Side chains at the interface of a minibinder and a hemerythrin-like protein

How does a small helical protein grip a surface that offers glycine-rich loop backbone in one place, nonpolar helical side chains in another, and charged groups among them? That is the problem posed by this site on a bacterial hemerythrin-like domain-containing protein, approached here with an 84-residue minibinder. All structures and outcomes below come from comparing computer predictions, with nothing measured.

Target sequence: MLGVMRAISTHIEAGGTVPAAELTGILDFLKIFADKCHHGKEEDILFPALEAAGMPREGGPIGVMLHEHTLGRGLIREMDAALASSAGPRSFVAPALAYIELLTQHIAKENTVLFPMAERLLGTPALTTMHEAFERLEEERIGPGRHEAFHRLLDDLAAEYLPE

Starting binder: RRPMTPDDRRLMNRMLAVLGPATIEVYVGSDVSARRAARAFERFFVTFLPKVYDLDDADRRYFLRRARRDARAFRRRLAELRAQ

Each step modifies the current lead, the best design so far, and is judged against it. Target residues are always identified as such; all others belong to the binder.

The first step changes Leu19 to Pro in helix 1, and computed binding goes down. Leucine rests against target Gly60, Pro61 and Val113, bridging loop and helix. Proline keeps no stable contact, and the binder shifts, rearranging the contacts of Leu11, Arg14 and Met15. Lost packing and proline's inability to donate a helical hydrogen bond probably both contribute. The starting design remains the current lead.

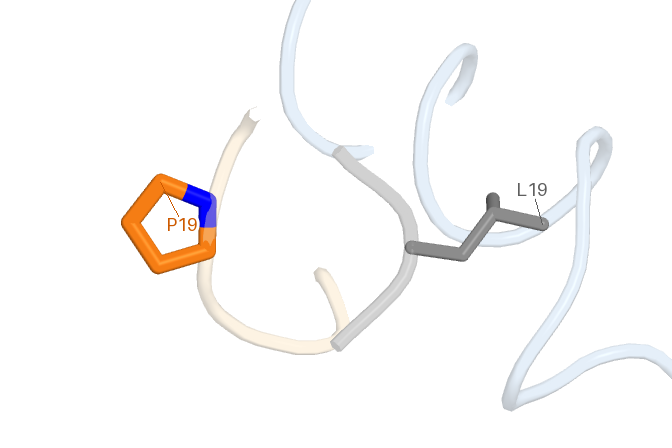
Leu19 to Pro, with the old binder overlaid on the new pose; old side chains are gray, new ones orange, and target residues, when near enough to draw, blue. In every panel, a dashed line is a polar contact in that particular model; the text follows the consensus of the predictions, so the two can differ.

Next, Val18 to Phe and Glu25 to Asp, both in helix 1, are predicted to impair binding. Phenylalanine meets the same target residues as valine, Lys109 and Val113, while either acid at 25 only grazes target His67. Leu19, however, loses target Val113. The bulky ring may crowd its neighbor away, although the two substitutions cannot be separated.

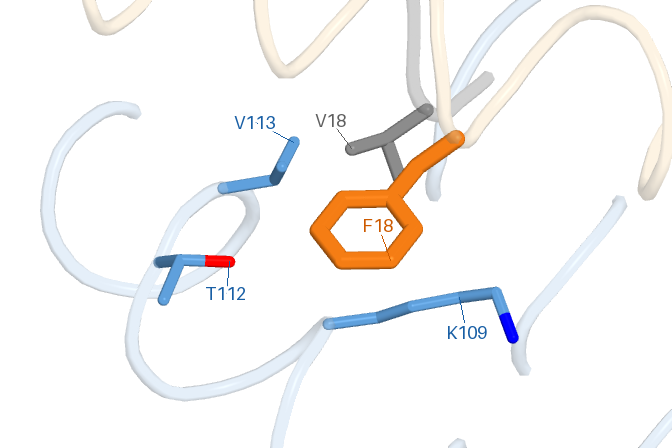
Val18 to Phe beside target Lys109, Thr112 and Val113.

Arg14 to Pro in helix 1 with Leu49 to Lys in helix 2 gives a predicted loss. Arginine lies along target Thr112 and Val113, and proline holds neither. Lysine still reaches target Met117, as leucine does, but brings a charge near that nonpolar side chain, and Phe44 loses target Met55. Either a disturbed helix or the misplaced charge could be responsible.

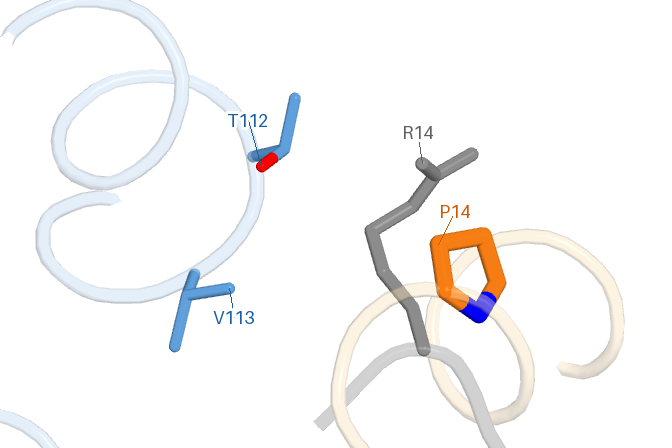
Arg14 to Pro with target Thr112 and Val113.

With Val18 to Ile and Phe45 to Asp, computed binding stays about the same, so neither is kept. Isoleucine retains target Val113 and trades target Lys109 for Thr112. Phe45, in helix 2, only brushes target Gly59, so little is surrendered when aspartate makes no lasting contact. A conservative exchange paired with a peripheral one seems tolerable.

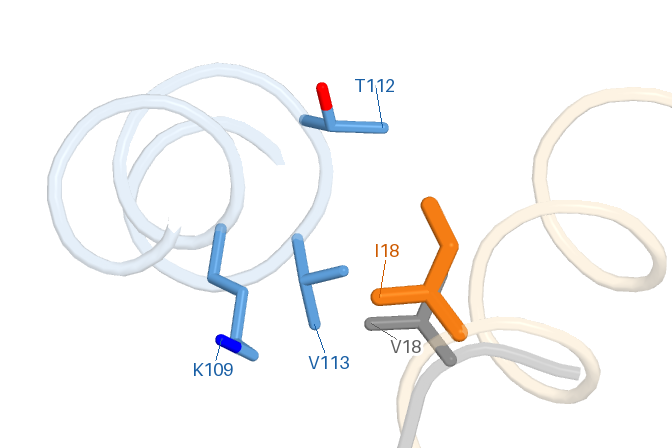
Val18 to Ile among target Lys109, Thr112 and Val113.

The step combining Arg14 to Ala and Leu19 to Glu is predicted to bind far worse. The binder can no longer be placed reliably, so there are no new contacts to read. Glutamate would have to shed water to occupy leucine's site on target Gly60, Pro61 and Val113, a plausible cause. However, the arginine that meets target Thr112 and Val113 disappears at the same time.

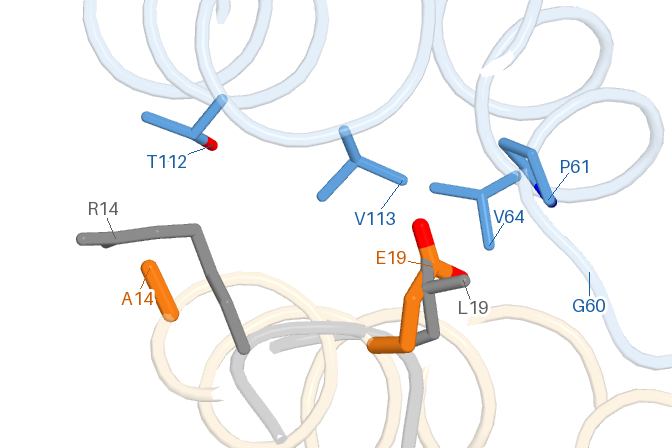
Leu19 to Glu and Arg14 to Ala, with target Gly60, Pro61, Val64, Thr112 and Val113.

Val26 to Pro leaves the modelled interaction essentially unchanged. Valine touches target Val64 and His67; proline keeps the histidine, while Thr23 picks up target Val64. That compensation, and a location late in helix 1, may explain why proline is tolerated here. The current lead stays as it is.

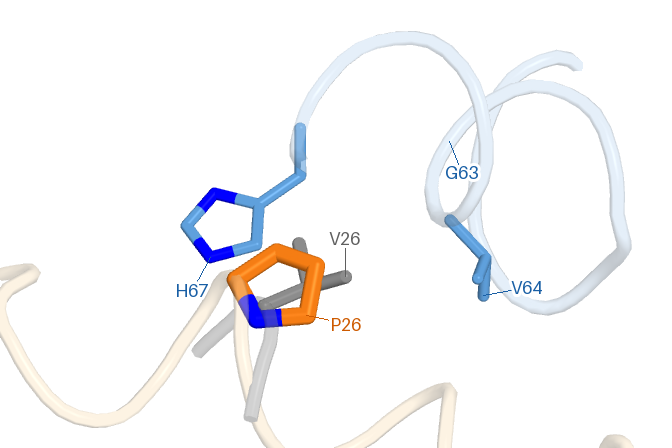
Val26 to Pro near target Gly63, Val64 and His67.

Changing Phe44 to Leu in helix 2 makes little difference to computed binding and is not adopted. The aromatic ring spreads across target Met55, Pro56, Gly59, Gly60, Pro61 and Met117, whereas leucine retains only target Pro56, Gly60 and Pro61. Ala40, Leu49 and Tyr53 also lose contacts. The shrunken footprint does not explain the even result.

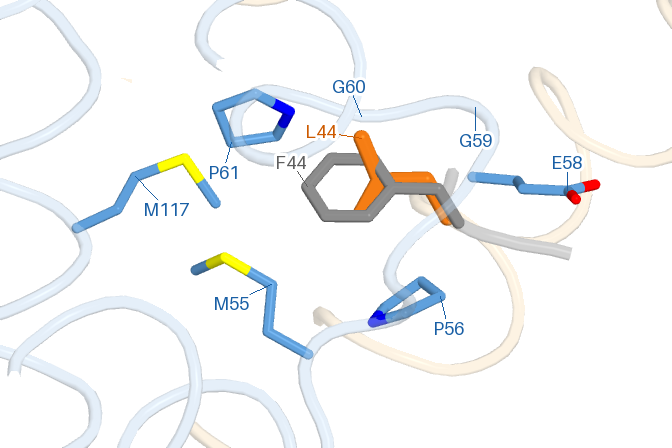
Phe44 to Leu against target Met55, Pro56, Gly59, Gly60, Pro61 and Met117.

Arg2 to Lys, in the opening loop, and Ala22 to Gly, in helix 1, bring no clear predicted gain or loss. Lysine avoids arginine's close approach to the like-charged target Arg120. Glycine lacks the methyl group that meets target Val64 and Lys109, and only skims the valine. Relieved repulsion may offset lost packing, and neither substitution is retained.

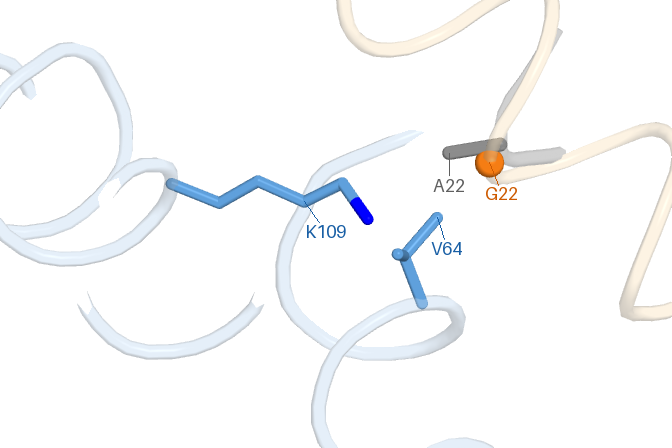
Ala22 to Gly with target Val64 and Lys109.

Arg14 to Ala together with Leu49 to Val is predicted to improve binding. Both shorter side chains give up their contacts, position 14 with target Thr112 and Val113, and position 49 with target Met117. Elsewhere, Thr47 gains target Pro56, Val52 settles against target Arg120, and Tyr53 hydrogen-bonds to that arginine. Helix 2 may seat better, though neither substitution can claim the credit alone. This variant becomes the current lead.

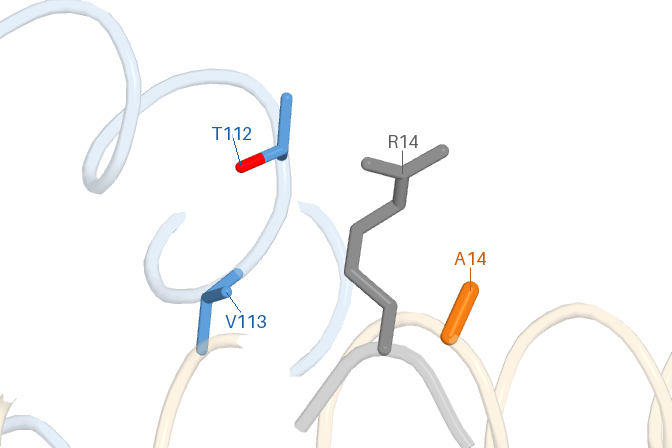
Arg14 to Ala beside target Thr112 and Val113.

On changing Pro50 to Glu in helix 2, the modelled interaction gets stronger. Neither residue consistently touches the target, so the effect is presumably indirect, perhaps through a more regular helix once proline is gone. Arg2 gains a salt bridge to target Glu119, Leu11 reaches target Arg120, and Val18 recovers target Lys109, while Phe48 loses target Leu121. Glu50 joins Ala14 and Val49 in the current lead.

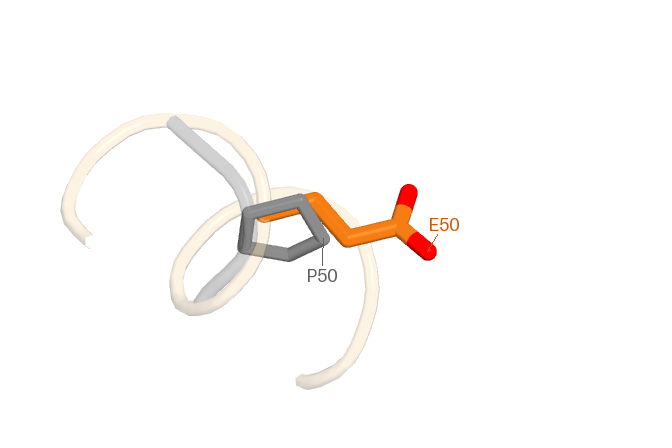
Pro50 to Glu, with no target residue near enough to draw.

Met15 to Ala and Val26 to Ala leave computed binding about level, and the pair is set aside. Methionine covers target Pro116 and Met117, while Ala15 only grazes target Val113 and Met117. Ala26 keeps target His67 but loses target Val64. Neighbors appear to compensate, with Leu11 reaching target Pro116, Met12 target Met117, and Leu19 target Val113.

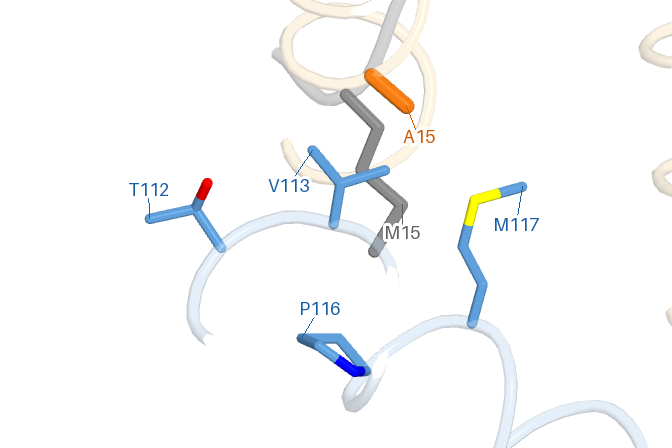
Met15 to Ala with target Thr112, Val113, Pro116 and Met117.

Phe44 to Leu, now made in the current lead, produces a large predicted loss. Of the ring's broad footprint, leucine holds only target Pro56 and Gly60, this time missing target Pro61 too. Thr47 also loses target Pro56, and Phe48 loses target Met55. The same substitution is neutral in the starting design, which suggests that the altered helix 2 depends more on a flat ring lying over this loop. Tolerance in one background need not carry into another.

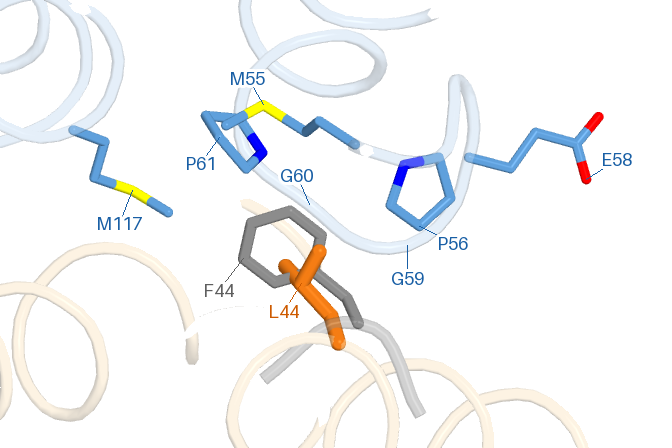
Phe44 to Leu alongside target Met55, Pro56, Gly59, Gly60, Pro61 and Met117.

Leu19 to Phe in helix 1 and Phe41 to Ile in helix 2 make the modelled interaction weaker. Leucine here touches target Gly60 and Pro61, while phenylalanine extends over target Pro61, Val64, Met65, Lys109 and Val113. Ile41 firms up a faint contact with target Gly59. Yet Thr23 loses that glycine, Phe44 loses target Met117, and the Arg2 salt bridge breaks. Extra bulk at 19 may disturb the surrounding fit, though its effect is not isolated.

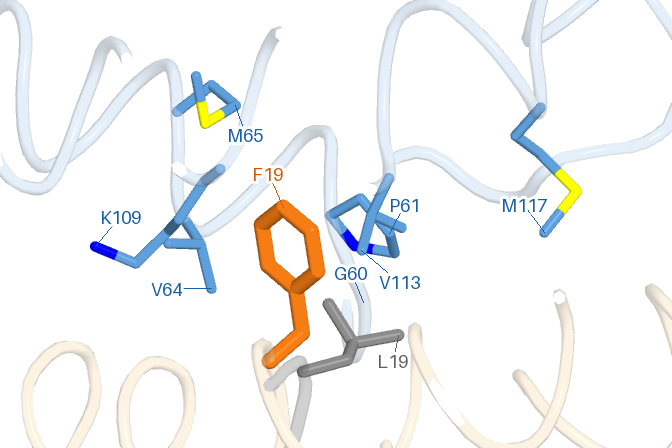
Leu19 to Phe among target Gly60, Pro61, Val64, Met65, Lys109 and Val113.

With Thr23 to Gln in helix 1, the design is predicted to bind worse. Threonine touches target Gly59; glutamine adds target Gly60 and Val64 and hydrogen-bonds to the backbone of target Gly60. Meanwhile, Arg2 loses its salt bridge. The local contacts do not explain the decline, although a new hydrogen bond need not repay the cost of stripping water from an amide.

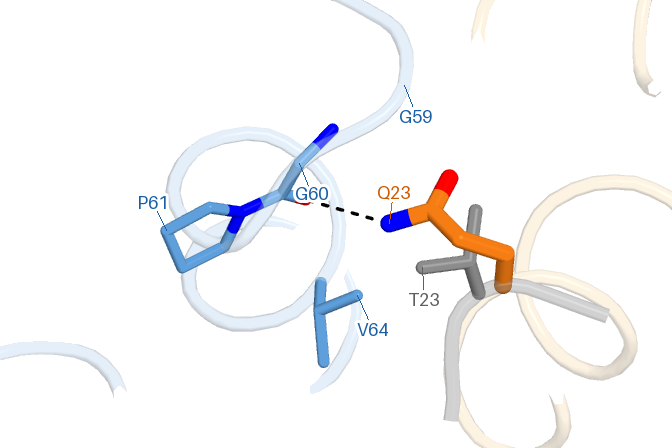
Thr23 to Gln near target Gly59, Gly60, Pro61 and Val64.

Tyr27 to Ala, also in helix 1, is predicted to impair binding. Tyrosine only lightly touches target Glu58 and Gly59, and alanine holds neither. The Arg2 salt bridge and the contact of Val18 with target Lys109 also vanish, so the ring may help position the helix more than its slight contacts suggest.

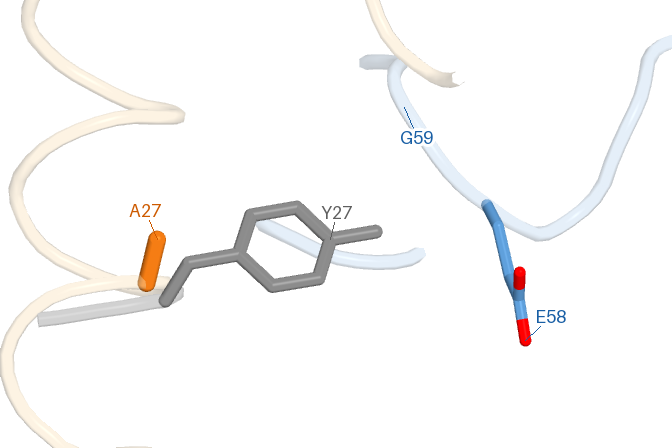
Tyr27 to Ala beside target Glu58 and Gly59.

Computed binding holds roughly steady after Lys51 to Arg in helix 2 and Ala71 to Gly in helix 3. Lysine skims target Ala53, Gly54 and Leu121, whereas arginine leans more firmly on that leucine. Position 71 makes no stable contact either way, and the Arg2 salt bridge is lost. These changes may cancel, and the current lead stands.

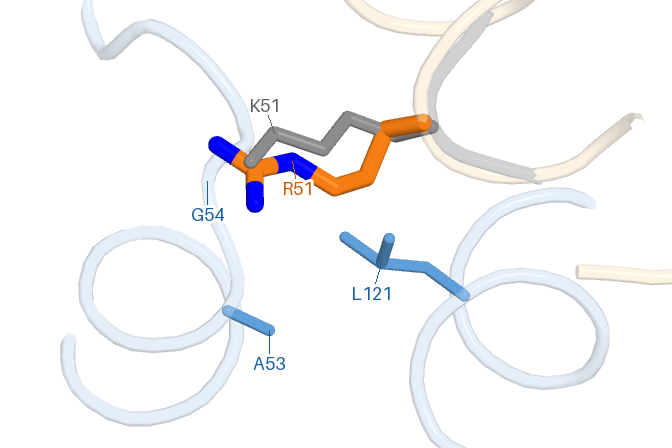
Lys51 to Arg with target Ala53, Gly54 and Leu121.

With Ala14 to Arg and Met15 to Ala, computed binding goes up. Where Ala14 makes no lasting contact, arginine lies against target Thr112 and hydrogen-bonds to its backbone. Ala15 keeps target Met117 but releases target Pro116; Leu11 now covers both, and Met12 also reaches target Met117. A smaller residue at 15 may let helix 1 settle while arginine secures it, but neither substitution is tested alone. Both are carried forward.

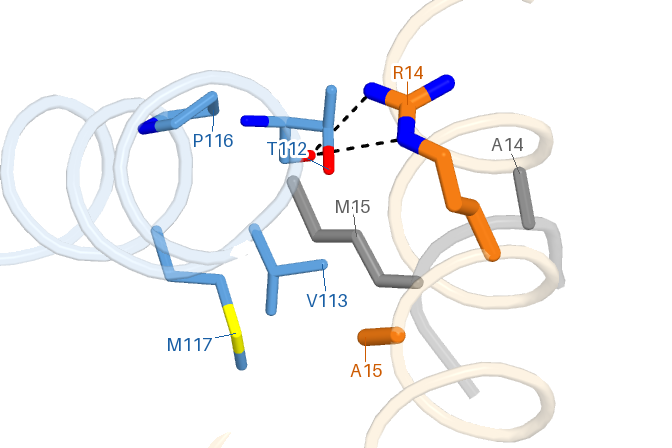
Met15 to Ala and Ala14 to Arg, with target Thr112, Val113, Pro116 and Met117.

This variant is the best overall, with a confidently modelled interface, and is predicted to bind far better than the start. Because Arg14 is restored, its net substitutions are Met15 to Ala, Leu49 to Val and Pro50 to Glu.

Final binder: RRPMTPDDRRLMNRALAVLGPATIEVYVGSDVSARRAARAFERFFVTFVEKVYDLDDADRRYFLRRARRDARAFRRRLAELRAQ

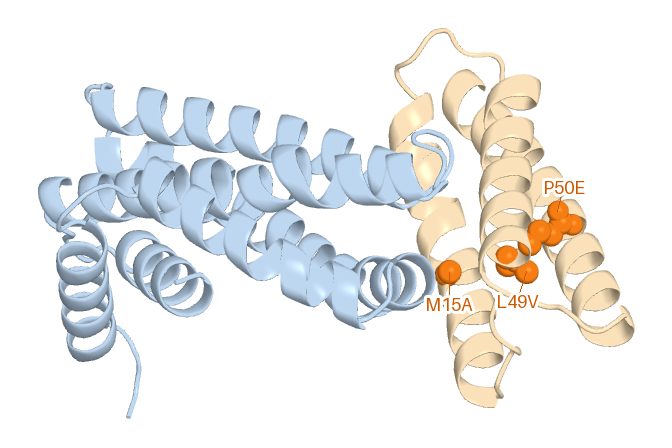
The whole final complex, with the target pale blue, the binder pale orange, and side chains that differ from the start as orange spheres.

For this target, the predictions favor a closely fitted nonpolar center. An aromatic ring at binder position 44 covers the target's glycine-rich loop, supported by Thr47 and Phe48, and leucine at 19 bridges target Pro61 and Val113. A modest aliphatic side chain suits 18, while Leu11, Met12 and a small residue at 15 share target Met117. Polar links surround this center, from Arg14 to the backbone of target Thr112, Asp8 to target Arg120, and Arg2 to target Glu119.

The predictions also favor keeping Thr23 and Tyr27, and glutamate over proline at 50. They disfavor proline at 19 and glutamine at 23. On the less certain evidence of paired substitutions, they also argue against a negative charge at 19, aromatic bulk at 18 or 19, and proline at 14 combined with lysine at 49.